# A nanobody on the helical face of an aldolase

## How the starting design sits

The target was an aldolase from Alphaproteobacteria, possibly just one domain of it. Interfaces were modelled by computer and binding was predicted by scoring those models, so nothing here was measured, and whether any of these designs really binds is unknown.

Target sequence: MPNKKLSTTHEVNHALMTELEFKAVARRNKLLGYWLGDMMGLDEAAAEDYAIQVVYSDLEEPGDEDVIRKVMADIGENNLDVSEENIRQELDHLIRVARGQIEDESQ

Starting nanobody: QVQLVESGGGLVQAGASLRLSCAASGSSRNIVIIDMGWYRQAPGKQRELVAAIWRWDGTTNYADSVKGRFTISRDRAKNMVYLQMNSLKPEDTAVYYCNFELRSPGSSSESWGQGTQVTVSS

In silico complex, binder last:
């Protein structure tokens, strides 16, 4: 059998882990938006709006390049002293924070 | 550098209330405050988290021993954090410390206050 589907209990557990990871990536992007929004001097309402924009920027293609492209454009537009390397490092940090938050909420 | 100053400690009877305040000051061009909280340390014990709050969305986290009695809050614009302590017990006696977690591009750090004594007599 060159290809056997494993669609039993294991697939159900895998689908749950994929859902949690999807939630964690969305949360990570929201946290990135808050971080940058604060550097931009946004008030609470504007910061929430910006964080939502960052979340939605990542929905069109796999990987992180959509979100990185968006925030690097915003950084340039706002004259922030934040490099693409800084953003990639922050994403690596924030995904760990986001996973912890999603895990806590799922209990 | 961000400097933290606590206030509001004191000596009270069991069942009383106290409100602690923590103010942040210092220049902060690219320093972002992420997380604010209160820790406490009683004599002979390890410092423990009491309550924390996310600066941005106000999400809170409490130690089990204080849930329902203590309330953390913040003033996001003023970079202040507060701890309302109700129904105080002798076991709440400790030095209370304010803590801010900070994130800058490429780095992270913490700031701690000097501590304020809370003493609850029976």
């Amino acid at each position: 059998m060159p290809n056997k589907k494993l669609s039993t209990t294991h697939e159900v557990n895998h689908a749950l882990m994929t859902e949690l990871e999807f939630k964690a990536v969305a949360r990570r992007n929201k946290l990135l938006g808050y971080w940058l929004g604060d550097m931009m001097g946004l008030d609470e309402a504007a910061a929430e709006d910006y964080a939502i924009q960052v979340v939605y920027s990542d929905l069109e293609e796999p990987g992180d390049e959509d979100v990185i492209r968006k925030v690097m454009a915003d950084i340039g537009e706002n004259n922030l002293d934040v490099s693409e390397e800084n953003i990639r490092q922050e994403l690596d940090h924030l995904i760990r924070v986001a996973r912890g938050q999603i895990e806590d909420e799922s209990q | 550098q961000v400097q933290l100053v606590e206030s509001g400690g004191g000596l009270v009877q069991a069942g009383a209330s106290l409100r602690l305040s923590c103010a942040a000051s210092g220049s902060s061009r690219n320093i972002v405050i992420i997380d604010m909280g209160w820790y406490r340390q009683a004599p002979g014990k390890q410092r423990e988290l009491v309550a924390a709050i996310w600066r941005w969305d106000g999400t809170t986290n409490y130690a089990d021993s204080v849930k329902g009695r203590f309330t953390i809050s913040r003033d996001r614009a003023k970079n202040m954090v507060y701890l309302q302590m109700n129904s105080l017990k002798p076991e709440d006696t400790a030095v209370y410390y304010c803590n801010f977690e900070l994130r800058s591009p490429g780095s992270s750090s913490e700031s701690w206050g000097q501590g304020t004594q809370v003493t609850v007599s029976s």

The modelled nanobody lay across target helices, with much of its contact around Y34, W35, D38 and M39. From CDR1, V32 packed against W35, D38 and M39. In CDR2, W54 covered L31 and V97, W56 lay on Y34 and W35, and R55 formed a salt bridge with D38. Framework R76 also paired with D38 and rested on E44. In CDR3, R103 bonded to W35 through its backbone, paired with E90 and packed on H93, while P105 sat against W35, M39 and N86. This was the first running best.

## CDR2 and the edge of CDR1

The first mutant carried W56→F in CDR2. The status of this mutation was a large predicted loss of affinity versus the running best, which stayed in place. W56 had stacked on the target's Y34 and W35. With F56 the model did not settle on a reliable placement, so its new contacts can't be read. Phenylalanine is aromatic but smaller, and perhaps covered less of that surface.

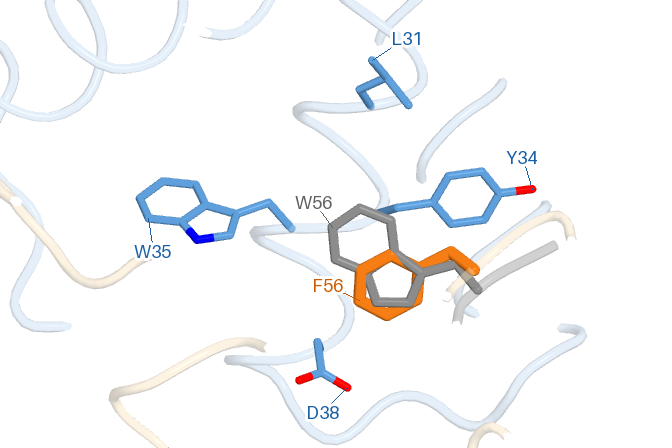
Close-up of W56→F near target residues L31, Y34, W35 and D38, with the old side chain gray, the new one orange and the target's residues blue. Each close-up shows one of several predicted models, with close polar atoms joined by dashes; the text goes by what most predictions agree on, which may be fewer bonds.

Next came D57→I, also in CDR2, whose consequence for binding was predicted to be about neutral; the running best was kept. D57 had only grazed the target's Y34, whereas I57 packed on L31 as the whole pose shifted. Isoleucine is greasy and suits a leucine, but any gain there was probably offset elsewhere.

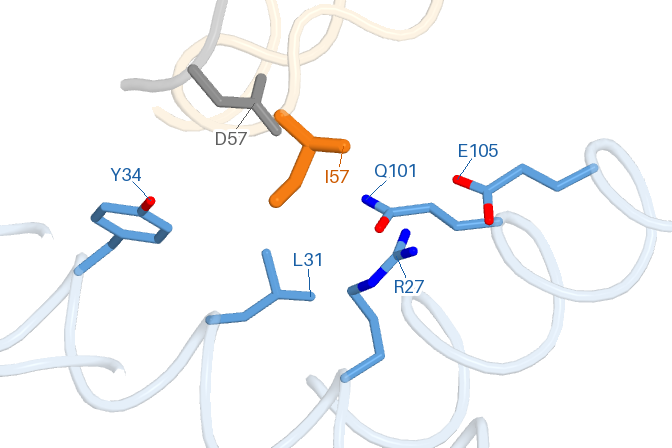
Close-up of D57→I with target residues R27, L31, Y34, Q101 and E105.

R29→S/T59→I then paired a CDR1 mutation with one in CDR2. In the binder, the two together were likely much poorer than the running best, which was retained. Neither R29 nor T59 had held a steady contact with the target, and the mutant gave no trustworthy pose. The contacts therefore don't explain the drop, or say which mutation was responsible.

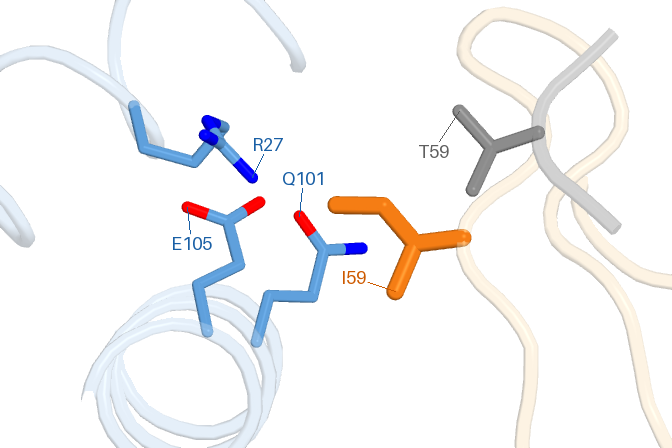
Close-up of T59→I with target residues R27, Q101 and E105.

## The arginines and the CDR3 loop

R55→Q/R103→M altered two arginines, one in CDR2 and one in CDR3. The pair was predicted to make the binder far less sticky toward the target, and the running best did not change. R55 had paired with D38 and R103 with E90, both acidic target residues. Glutamine and methionine carry no charge, so neither salt bridge could survive, which probably contributed. The new pose was too uncertain to show more, and the two losses can't be separated.

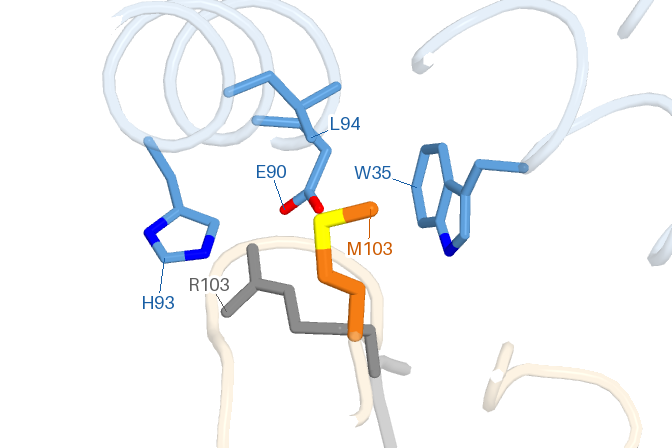
Close-up of R103→M with target residues W35, E90, H93 and L94.

In R55→N/G106→R, the same CDR2 arginine changed alongside a CDR3 glycine. Taken together, these mutations appeared to disfavor binding strongly in the predictions, leaving the running best as it was. R55 had held D38; G106 had made only slight contact with the target's N86 and Q89. Asparagine is uncharged, and arginine is far bulkier than glycine, so either change could have hurt. No dependable pose emerged to tell them apart.

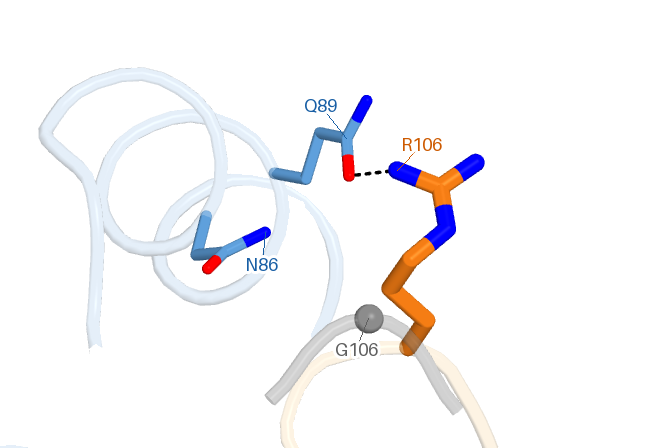
Close-up of G106→R with target residues N86 and Q89.

I33→Y/G106→A joined a CDR1 mutation to a gentler change at the same glycine. The takeaway was again a large predicted deterioration in binding, and the running best carried on. I33 had brushed D38, and G106 had lain lightly by N86 and Q89. Tyrosine is bulkier than isoleucine and may have been hard to fit, but the modelled placement was unreliable and the pair leaves the cause open.

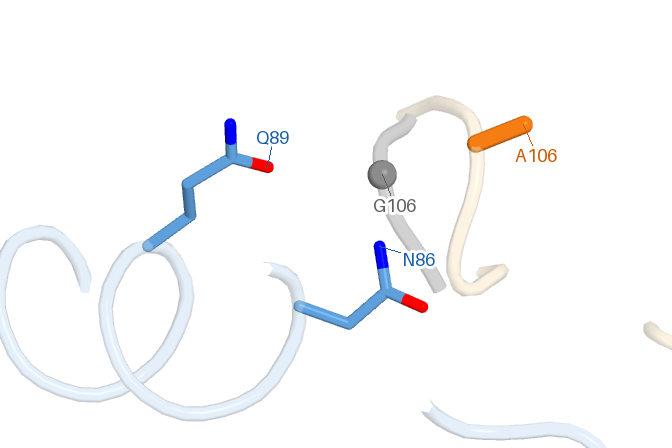
Close-up of G106→A, laid onto the earlier design's pose, with target residues N86 and Q89.

## CDR2 against Y34 and L31

W56→F/D57→I put two neighboring CDR2 mutations into one mutant. Its status was a large predicted improvement in affinity over the running best, and it became the new one. F56 now packed on the target's Y34 and D38, and I57 on L31 and Y34. The pose shifted, and R76 exchanged its salt bridge with D38 for packing on Y34. Since W56→F alone had fared far worse and D57→I alone about the same, the gain belonged to the combination. Perhaps the smaller ring and the greasy neighbor suited each other in the new pose.

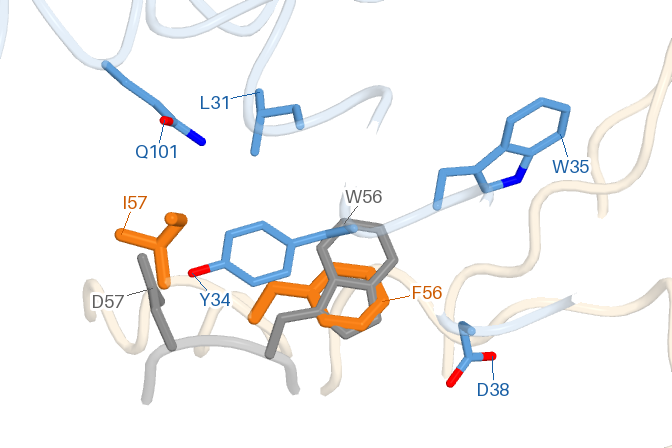
Close-up of W56→F/D57→I with target residues L31, Y34, W35, D38 and Q101.

The mutant V32→P/R103→K touched CDR1 and CDR3. The consequence for binding was predicted to be much worse, so the running best held its place. P32 still packed on W35, D38 and M39, as V32 had. K103 kept the backbone hydrogen bond to W35, the salt bridge with E90 and the packing on H93, and added contact with W35 and E90. These contacts do not account for so large a drop, and the two mutations weren't separated.

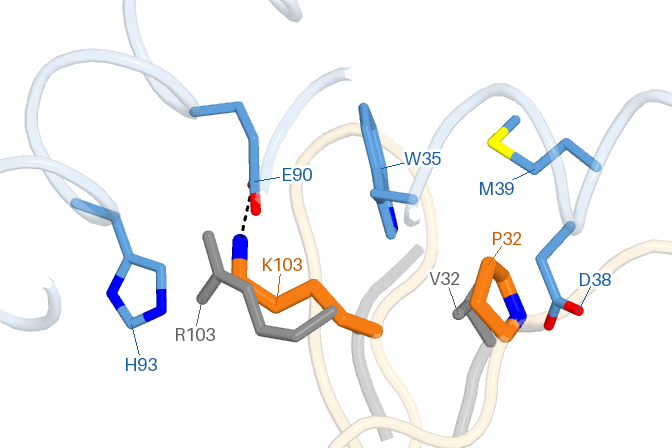
Close-up of V32→P/R103→K with target residues W35, D38, M39, E90 and H93.

I57→K revisited the newly introduced isoleucine. In the binder, lysine was likely much poorer than the running best, which was kept. I57 had packed on L31 and Y34, while the lysine model offered no placement to rely on. A charged side chain is probably a poor replacement for a greasy one against leucine and an aromatic ring.

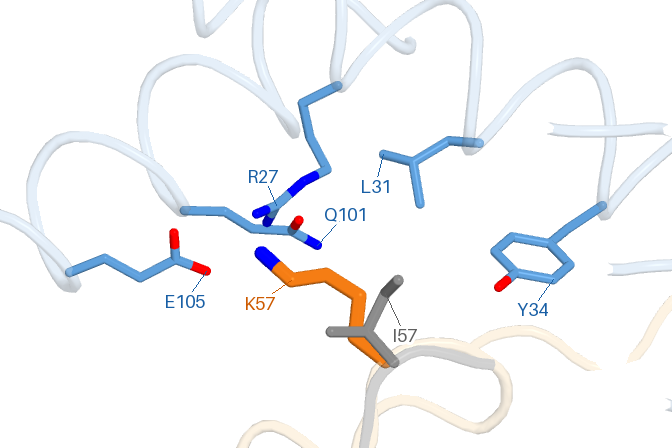
Close-up of I57→K, laid onto the earlier design's pose, with target residues R27, L31, Y34, Q101 and E105.

## CDR1 and its surroundings

N30→F placed a large aromatic in CDR1. It was predicted to render the binder far less sticky toward the target, and the running best stood. N30 had made only light contact with M39 and D81. Phenylalanine is bigger and greasier, and may have been hard to accommodate beside the acidic D81, though the model gave no clear view of where it went.

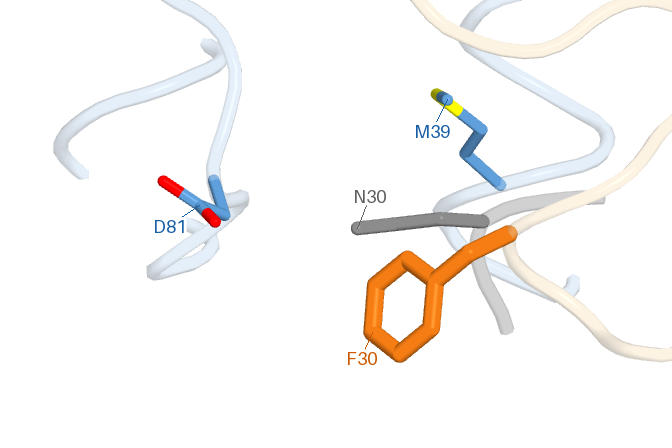
Close-up of N30→F with target residues M39 and D81.

I34→V was a small trim in CDR1. Taken on its own, it appeared to favor binding in the predictions, a plain gain, and V34 was carried into the running best. Both isoleucine and valine only skimmed the target's W35, so the contacts don't explain the improvement. Valine is slightly smaller and equally greasy, which at least makes the swap a mild one.

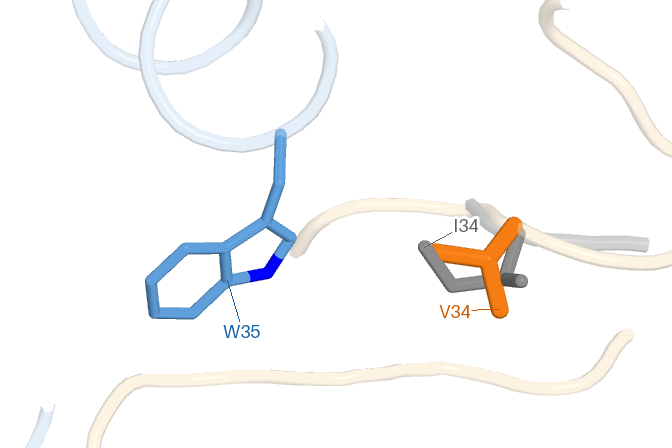
Close-up of I34→V with target residue W35.

## D38, and the far side of CDR2

R55→N tested the CDR2 arginine by itself. The takeaway was a severe predicted deterioration in binding, and the running best was unchanged. R55 had formed a salt bridge with D38; N55 kept no steady contact with the target. Asparagine is shorter and uncharged, so losing that charge pairing is the likely reason.

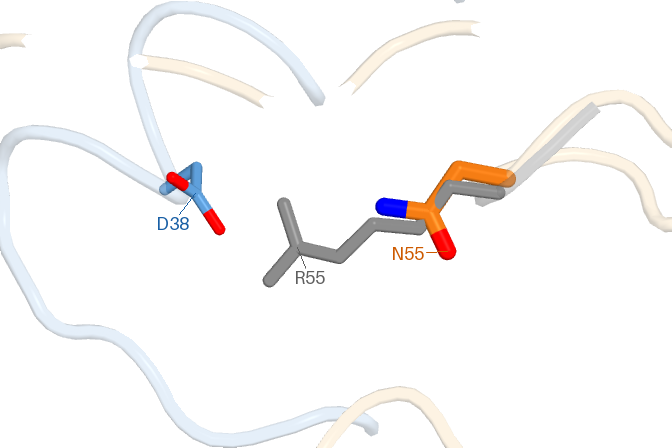
Close-up of R55→N with target residue D38.

D35→L/T59→I combined mutations in CDR1 and CDR2. Their status was a plain predicted improvement in affinity over the running best, and both were carried forward. Position 35 had no steady target contact before or after. T59 had only touched E105, while I59 packed on Q101. That new packing may have helped, but the pair doesn't show which mutation mattered.

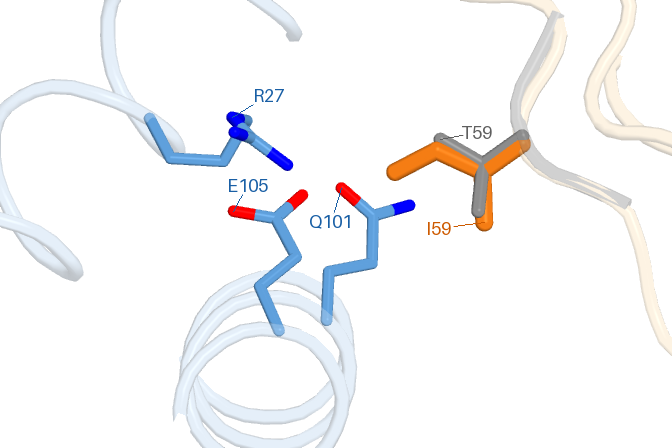
Close-up of T59→I with target residues R27, Q101 and E105.

V32→I/F56→Y made two conservative swaps, in CDR1 and CDR2. The consequence was predicted to be worse binding, a plain rather than large loss, and the running best remained. I32 packed on the same W35, D38 and M39 as V32. Y56 kept F56's packing on Y34, W35 and D38, added L31 and gained a hydrogen bond to D38; I59 also reached E105. On contacts alone this should have looked good, so they fail to explain the result.

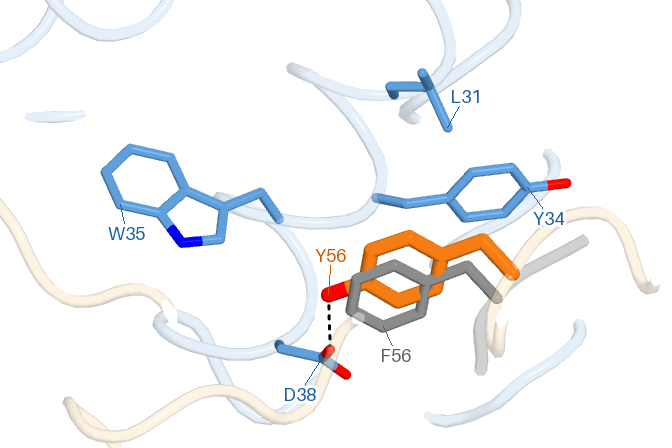
Close-up of F56→Y with target residues L31, Y34, W35 and D38.

R29→Y/R55→H changed an arginine in each of CDR1 and CDR2. In the binder, the pair was likely much poorer than the running best, which was retained. R29 had only skimmed M39, and Y29 did the same at N79. R55 lost its salt bridge with D38, and H55 found no steady partner. Histidine is shorter and mostly uncharged at neutral pH, so this loss probably weighed more than I59's added packing on E105.

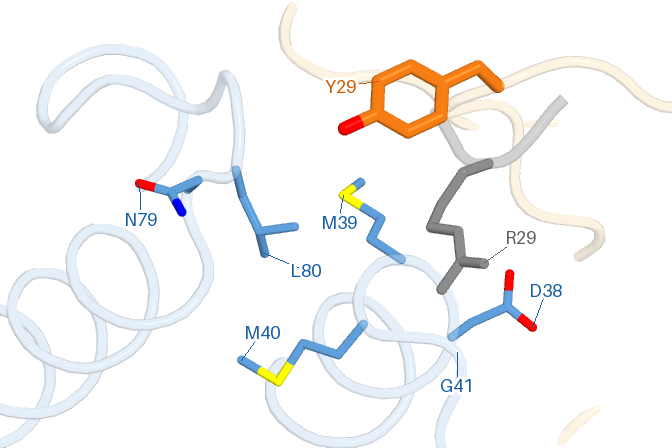
Close-up of R29→Y with target residues D38, M39, M40, G41, N79 and L80.

## CDR3 and the D38 pairing

R103→P/P105→Q altered two nearby CDR3 positions. The model predicted a binder far less sticky toward the target, and the running best persisted. R103 had bonded to W35 through its backbone, paired with E90 and packed on W35 and H93; P105 had packed on W35, M39, V82 and N86. Proline has no charge to offer E90, a probable part of the loss. The uncertain pose leaves the share of P105→Q unknown.

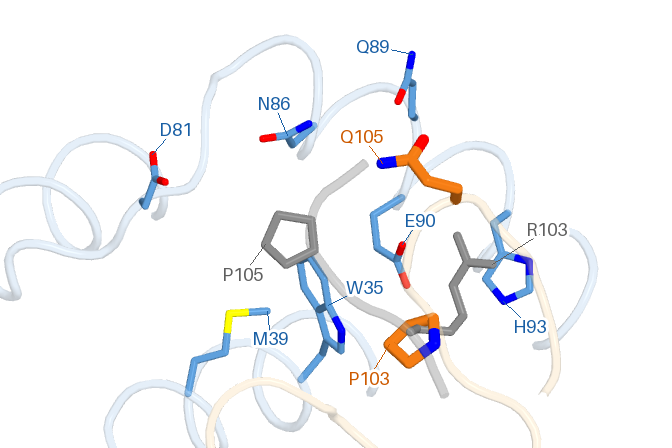
Close-up of R103→P/P105→Q, laid onto the earlier design's pose, with target residues W35, M39, D81, N86, Q89, E90 and H93.

R55→V returned to the CDR2 arginine alone. Taken on its own, it appeared to disfavor binding strongly in the predictions, and the running best was kept. R55 had paired with D38. Valine is short and uncharged, so it could not replace that salt bridge, though the model gave no firm placement for it.

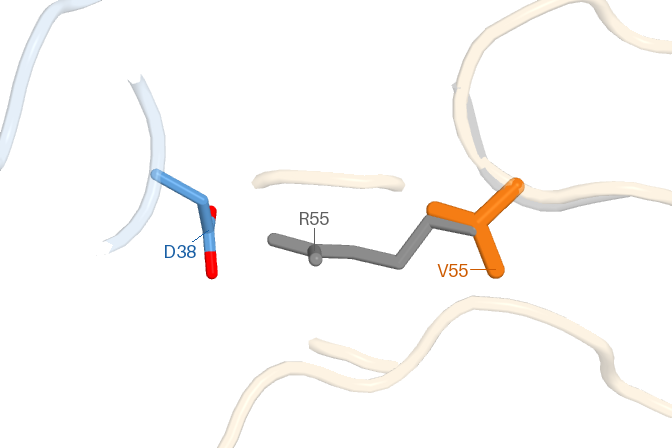
Close-up of R55→V, laid onto the earlier design's pose, with target residue D38.

## The design that stood at the end

The overall best was the D35→L/T59→I mutant, which also carried I34→V, W56→F and D57→I. It was predicted to bind far better than the starting design, through a confidently modelled interface.

Final nanobody: QVQLVESGGGLVQAGASLRLSCAASGSSRNIVIVLMGWYRQAPGKQRELVAAIWRFIGITNYADSVKGRFTISRDRAKNMVYLQMNSLKPEDTAVYYCNFELRSPGSSSESWGQGTQVTVSS

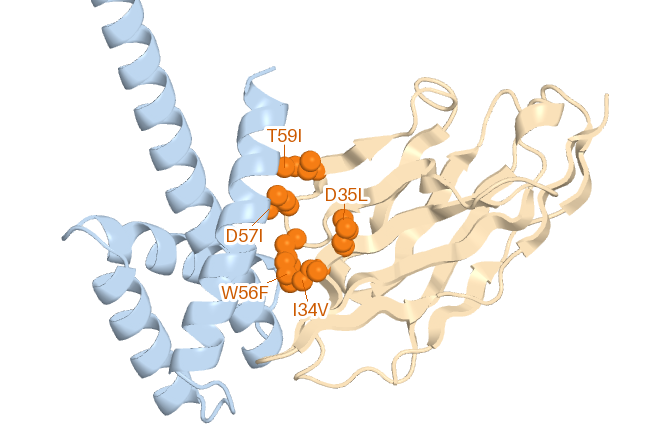
The whole final complex, with the target pale blue, the binder pale orange and the side chains that differ from the start shown as orange spheres.

## What this target wants from a binder

The predictions favor a greasy, aromatic-bearing CDR2 set around one firm charge pairing. Position 55 needs arginine for the target's D38: asparagine and valine each failed alone, and glutamine and histidine failed in company. Positions 56 and 57 should be chosen together, since phenylalanine worked only beside isoleucine. At 57, the greasy side chain suits L31 and Y34, and lysine is best avoided. Isoleucine at 59 is promising but unproven, having done well with D35→L and badly with R29→S.

In CDR3, an arginine at 103 suits E90, W35 and H93, and P105 adds packing on W35 and M39; every change there fared worse, though always in pairs. In CDR1, the predictions favor keeping V32 against W35 and M39, with the same caveat, trimming position 34 to valine, and avoiding a bulky aromatic at 30. Finally, added contacts are no guarantee: tyrosine at 56, tested with V32→I, gained a hydrogen bond and still came out worse.